Interviewer: The target is a DUF2283 domain-containing protein from the Parcubacteria group: MKRKFLKISYEPEADVLRIEMRRGKLYDTIELGNFIIHLDKNLKPLYMEILKAKDFLLKTNQSVLRQIKEPVAVL

The starting binder is a nanobody, numbered sequentially along its chain: QVQLQESGGGLVQAGGSLRLSCAVSGIIASSVSIYWYRQAPGKQRELVAIILISGNAIYADSAKGRFTISRDNTKNTVYLQMDNLKPEDTAVYYCNAFYDFRSYWGQGTQVTVSS

Designer: The structures and binding effects are all model predictions, so experiments might show something different.

Interviewer: For the first trial, tell me whether swapping the binder's S to K at position 31 and F to L at position 98 affects binding.

Designer: It seems to: predicted binding weakens, so the starting design remains the current lead. Its F98, in CDR3, rests against target R18 and Y47, while its S31, in CDR1, grazes target L26. The variant cannot be placed reliably, but leucine may cover R18 and Y47 less well than a ring.

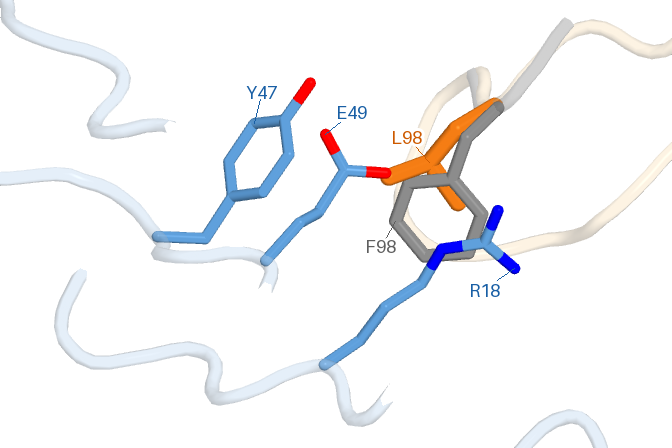
F to L at position 98, with the old side chain gray, the new one orange, and target R18, Y47 and E49 blue. These views use one predicted model apiece and draw its polar contacts as dashes; the description keeps to bonds found in a majority of the models.

Interviewer: Is binding impaired by L to R at position 52 with F to L at position 101?

Designer: Yes, it is predicted to be impaired, and neither is kept. Binder L52, in CDR2, lies against target T29, and binder F101, in CDR3, against target E20, R23 and Y47. The new arrangement is uncertain, and either the added charge or the lost ring could be responsible.

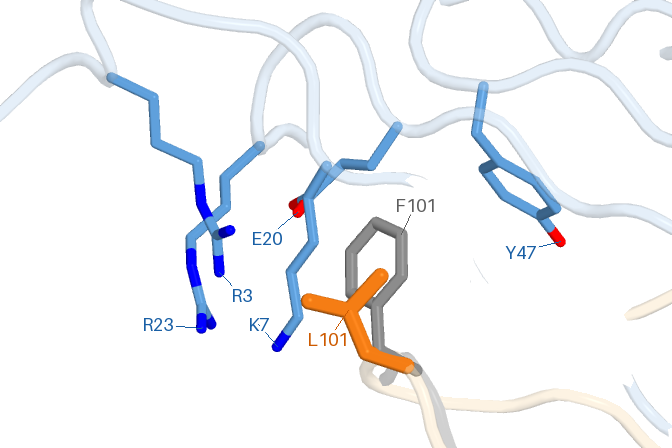
F to L at position 101, with target E20, R23 and Y47.

Interviewer: With S to N at position 31 and S to A at position 54, is the binder a weaker or stronger partner?

Designer: Apparently neither, in the predictions, so the current lead stays. Binder S31 only brushes target L26, and binder S54, in CDR2, has no stable contact. The variant's placement is unclear, but there may be little to lose here.

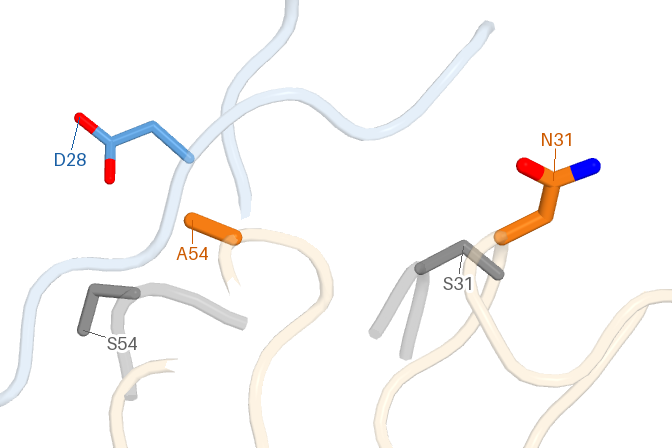
S to N at position 31 and S to A at position 54, with target D28.

Interviewer: Is binding diminished by L to V at position 52 with F to H at position 101?

Designer: No; predicted binding is greatly enhanced, and this becomes the current lead. Binder V52 still meets target T29. Binder H101 hydrogen-bonds to target E20, where phenylalanine only packs, so a polar ring may suit that acid better.

Elsewhere, binder S33, Y35 and Q44 gain hydrogen bonds to target T29, H38 and the P12 backbone, respectively, while binder D100 loses its salt bridge to target R23. Neither swap can be credited alone.

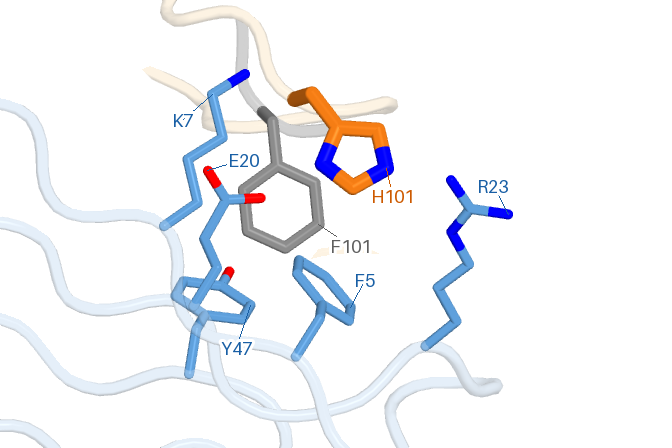
F to H at position 101, with target E20, R23 and Y47.

Interviewer: Tell me whether Y to F at position 35, I to S at position 58 and S to R at position 103 affect binding.

Designer: They seem to: modelled binding weakens sharply, and all are dropped. In the current lead, Y35 hydrogen-bonds to target H38 and E49, binder I58 leans on target E31, and binder S103 hydrogen-bonds to target E11. No dependable structure emerges, but each swap could disturb a contact.

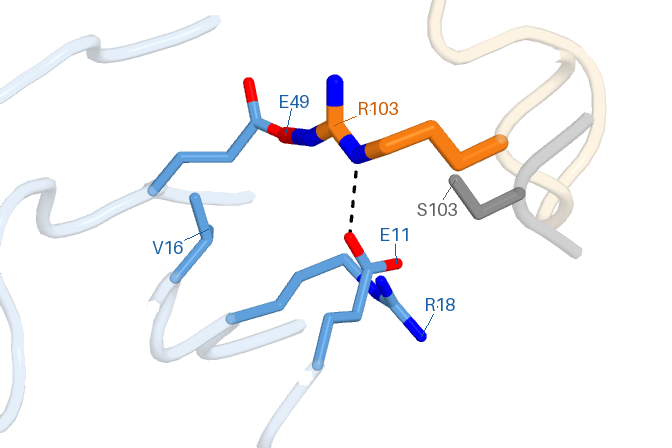
S to R at position 103, with target E11, V16 and R18.

Interviewer: Is binding impaired by I to L at position 50 with S to N at position 54?

Designer: No, it's predicted to be preserved, and the current lead stands. Binder N54 gains a hydrogen bond to target D28, but binder L50 only skims target I36, which isoleucine sits against, and binder S33 loses its bond to target T29. Gains and losses may cancel.

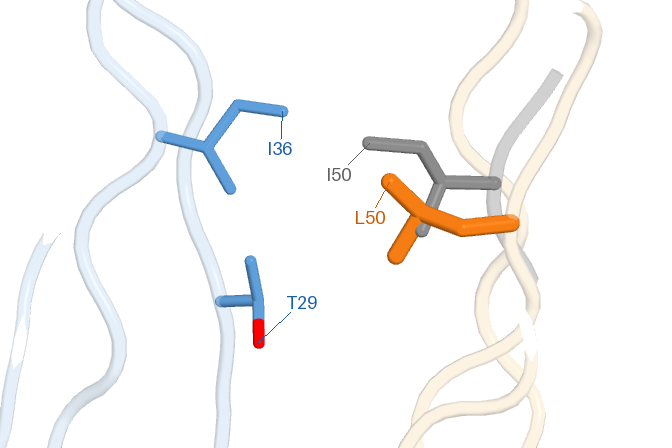
I to L at position 50, with target T29 and I36.

Interviewer: Do I to T at position 28, I to V at position 53 and S to N at position 54 make a weaker or stronger partner?

Designer: Stronger, the predictions suggest, and all three enter the current lead. Binder N54 again bonds to target D28, plausibly because its amide reaches farther than serine's hydroxyl. Binder V53 touches target L26, where isoleucine also reaches Y27, and binder position 28 has no lasting contact either way. Binder V52 and I58 add packing along target D28 to I30. No swap is isolated.

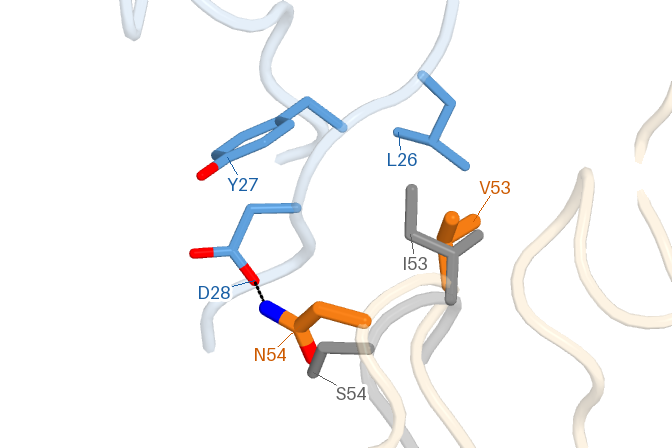
I to V at position 53 and S to N at position 54, with target L26, Y27 and D28.

Interviewer: Is binding diminished by F to L at position 98, H to K at position 101 and S to D at position 103?

Designer: Yes, computed binding is greatly diminished, so none is kept. These replace the CDR3 residues that meet target R18, Y47, E20 and E11. The new geometry is unresolved, but both rings are gone, and aspartate might repel target E11.

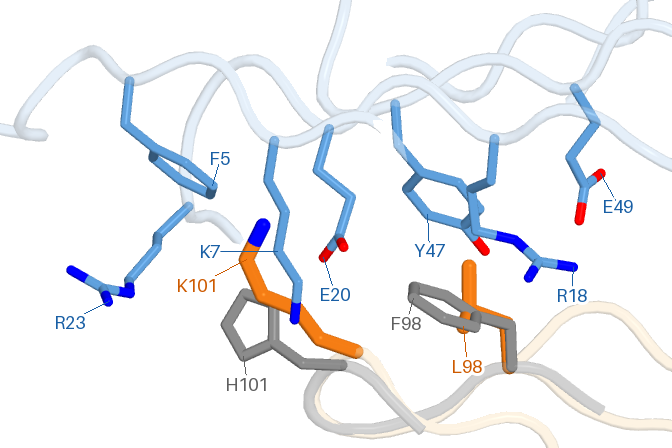
H to K at position 101 and F to L at position 98, laid onto the earlier design's pose, with target R18, E20 and Y47.

Interviewer: Tell me whether S to A at position 33 with I to L at position 50 affects binding.

Designer: It seems to: predicted binding improves, making this the current lead. Binder position 33 trades a hydrogen bond to target T29 for faint contact with target L26, H38 and Y47. Binder L50 holds target I36, as isoleucine does. Binder N54 gains a backbone-to-backbone hydrogen bond with target Y27 and nestles against Y27 and D28, so the pair may help CDR2 settle.

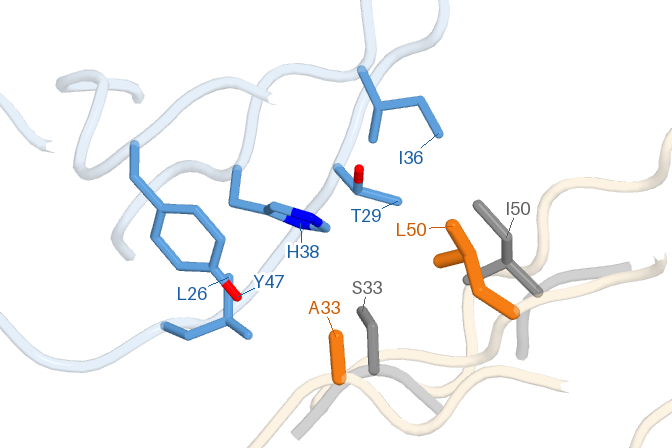
S to A at position 33 and I to L at position 50, with target T29, I36 and H38.

Interviewer: Is binding impaired by V to L at position 52 with H to F at position 101?

Designer: Yes, severely, in the predictions, so V52 and H101 stay. Binder F101 lies against target K7, I8, S9 and E20 but cannot make histidine's hydrogen bond to E20. Binder L52 keeps target T29 but loses D28, and binder N54 loses its backbone bond. Reversing the earlier pair supports its value without separating the swaps.

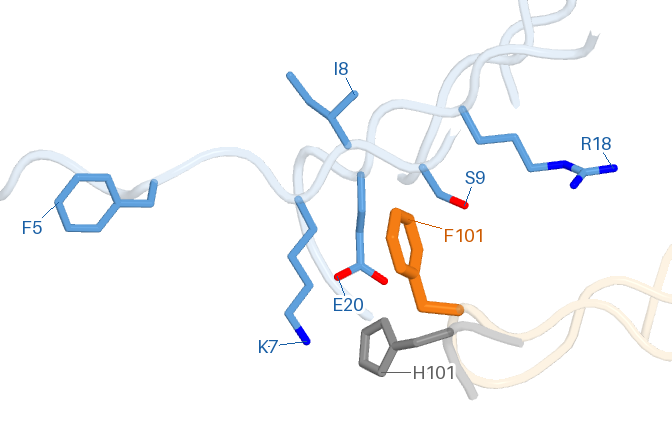
H to F at position 101, with target K7, I8, S9 and E20.

Interviewer: Is the variant with A to G at position 33 and S to N at position 103 a weaker or stronger partner?

Designer: Far weaker, as modelled, and it is set aside. Binder G33 retains only a light touch on target L26, while binder N103 still bonds to target E11 and adds a bond to R18. These contacts don't explain so large a drop.

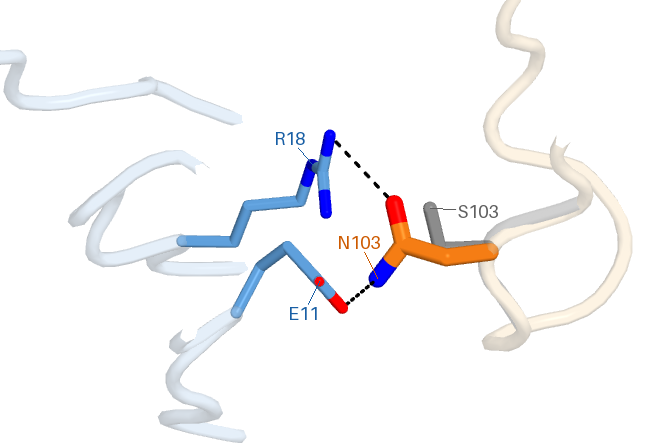
S to N at position 103, with target E11 and R18.

Interviewer: Is binding diminished by L to P at position 50 with I to A at position 58?

Designer: Yes, predicted binding falls steeply, and both are rejected. Binder P50 loses target I36, and binder A58 merely grazes target E31, where isoleucine spans T29 to E31. New polar contacts with target R23 apparently cannot replace that packing, and proline may also distort the binder's strand.

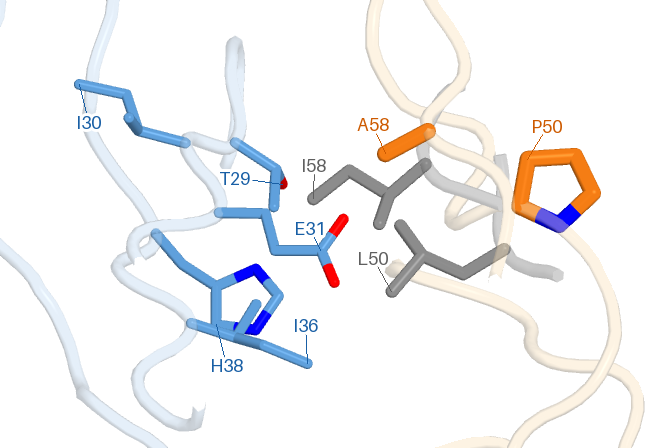
I to A at position 58 and L to P at position 50, with target T29, I30, E31 and I36.

Interviewer: Tell me whether L to Y at position 50 with S to G at position 103 affects binding.

Designer: It seems to: computed binding weakens greatly, leaving the current lead unchanged. Binder Y50 still meets target I36 and adds hydrogen bonds to T29 and E31. However, binder G103 loses the bond to target E11, and binder N56 its bond to target D28. The missing hydroxyl, the bulky ring or both may be costly.

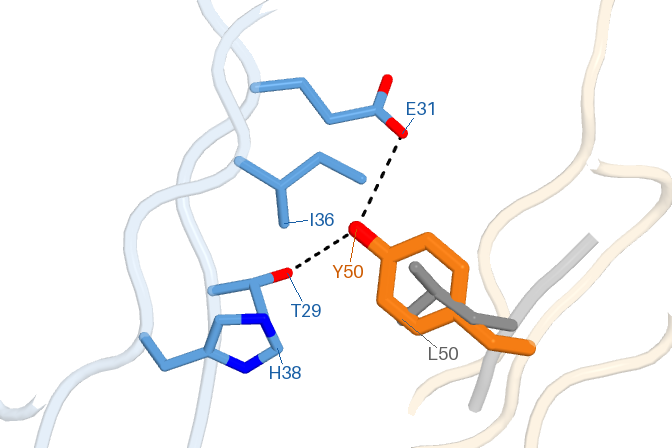
L to Y at position 50, with target T29, E31 and I36.

Interviewer: Is binding impaired by F to W at position 98 with S to K at position 103?

Designer: Yes, heavily, by prediction, so neither carries forward. Binder W98 keeps target R18 but loses E20 and Y47, and binder H101 loses packing too, perhaps displaced by the larger ring. Binder K103 touches target E11 without serine's hydrogen bond or a salt bridge, despite their opposite charges.

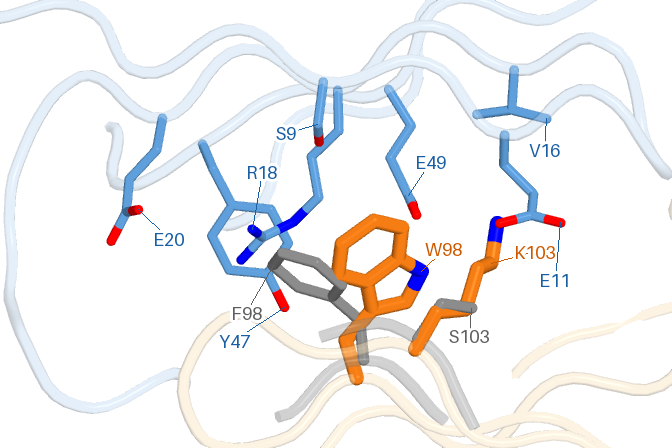
F to W at position 98 and S to K at position 103, with target E11, R18, E20 and Y47.

Interviewer: Do V to Y at position 32 and Y to S at position 35 make a weaker or stronger partner?

Designer: Apparently neither, as modelled, so the current lead remains. Binder position 32 brushes target L26 either way, while binder S35 gives up tyrosine's hydrogen bonds to target H38 and E49. New packing by binder Y37, L50 and V52 against target V16, H38 and L26, respectively, may compensate.

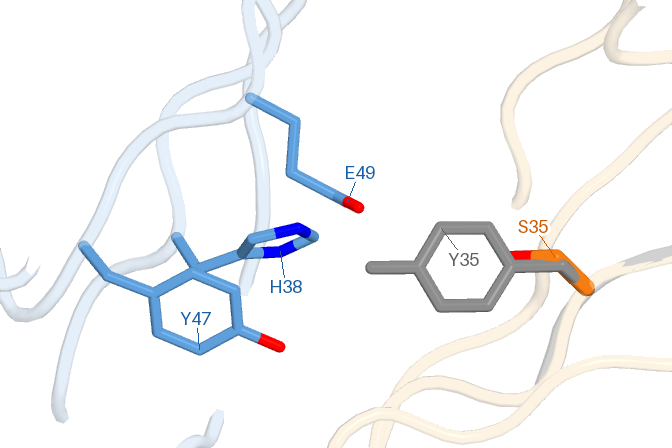
Y to S at position 35, with target H38, Y47 and E49.

Interviewer: Is binding diminished by A to Y at position 33 with S to K at position 103?

Designer: Yes, it is expected to be much diminished, and both are discarded. Binder A33 sits just within reach of target L26, H38 and Y47, where tyrosine might not fit, and lysine removes the serine that bonds to target E11. Without a trustworthy placement, both explanations are tentative.

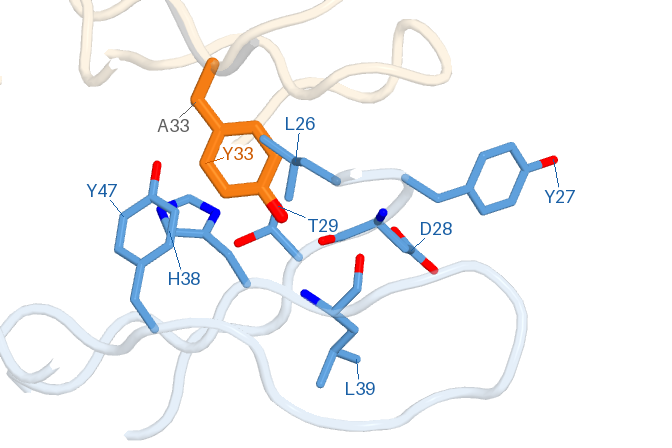
A to Y at position 33, laid onto the earlier design's pose, with target L26, H38 and Y47.

Interviewer: Tell me whether L to Q at position 50 with N to H at position 56 affects binding.

Designer: It seems to: predicted binding is far weaker, and the current lead holds. Binder Q50 scarcely reaches target I36, a hydrophobic residue that probably prefers leucine. Binder H56 keeps a hydrogen bond to target D28 but lacks asparagine's bond to the target T29 backbone.

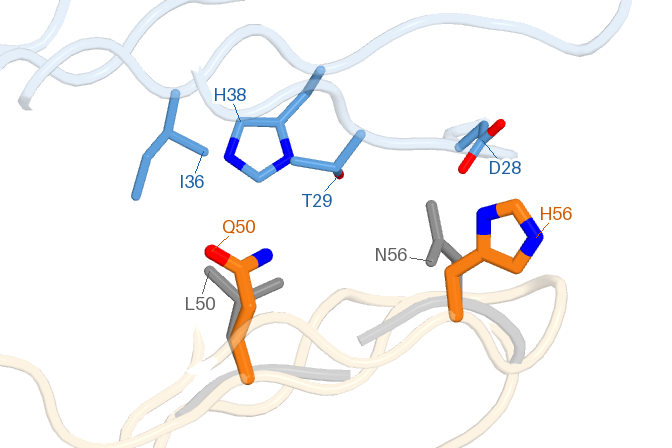
L to Q at position 50 and N to H at position 56, with target D28, T29 and I36.

Interviewer: Is binding impaired by N to R at position 54 with Y to R at position 59?

Designer: Yes, modelled binding is impaired, and neither is adopted. Binder R54 keeps the backbone bond to target Y27 and forms a salt bridge with D28. Yet binder N56 loses its bonds to target D28 and T29, possibly crowded out, and binder position 59 loses its slight touch on target E31.

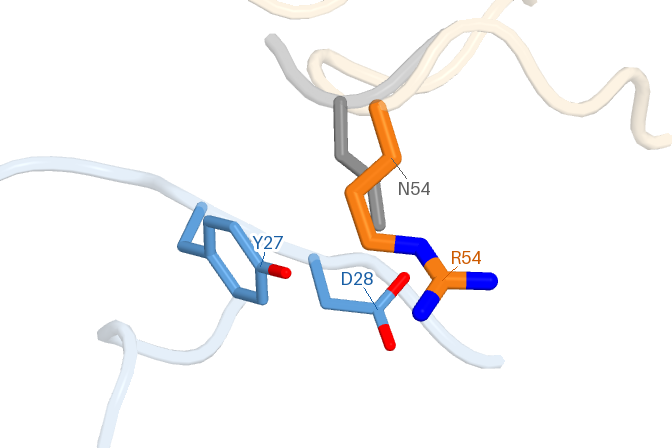
N to R at position 54, with target Y27 and D28.

Interviewer: Which design is best overall?

Designer: The current lead from the ninth trial, predicted to bind far better than the start, with a confidently modelled interface. It carries T28, A33, L50, V52, V53, N54 and H101: QVQLQESGGGLVQAGGSLRLSCAVSGITASSVAIYWYRQAPGKQRELVALIVVNGNAIYADSAKGRFTISRDNTKNTVYLQMDNLKPEDTAVYYCNAFYDHRSYWGQGTQVTVSS

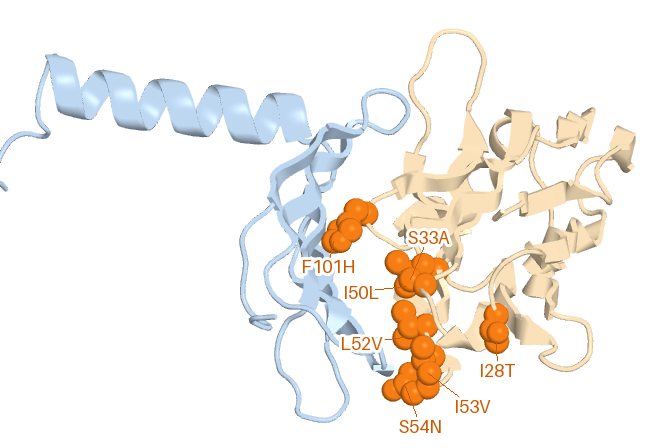
The whole final complex, with the target pale blue, the binder pale orange, and side chains that differ from the start as orange spheres.

Interviewer: What does this target want from a binder?

Designer: The predictions favor aliphatic side chains at binder positions 50, 52, 53 and 58, covering target I36 and the stretch from L26 to E31. Beside them, binder asparagines 54 and 56 bond to target D28 and the neighboring backbone.

In CDR3, they favor phenylalanine at 98 against target R18, E20 and Y47, histidine at 101 bonding to target E20, and serine at 103 bonding to target E11. The binder's framework adds contacts from Y37, Q44, R45 and W105 around target E11 to A14. Alanine suits binder position 33, while binder Y35 appears replaceable despite its hydrogen bonds.

They disfavor variants that replace binder F98, H101 or S103, shorten I58, put proline, tyrosine or glutamine at 50, or bring arginine into CDR2. Every swap comes with others, so each preference is an inference, but the predictions repeatedly favor preserving this network over gaining a new hydrogen bond or salt bridge at its expense.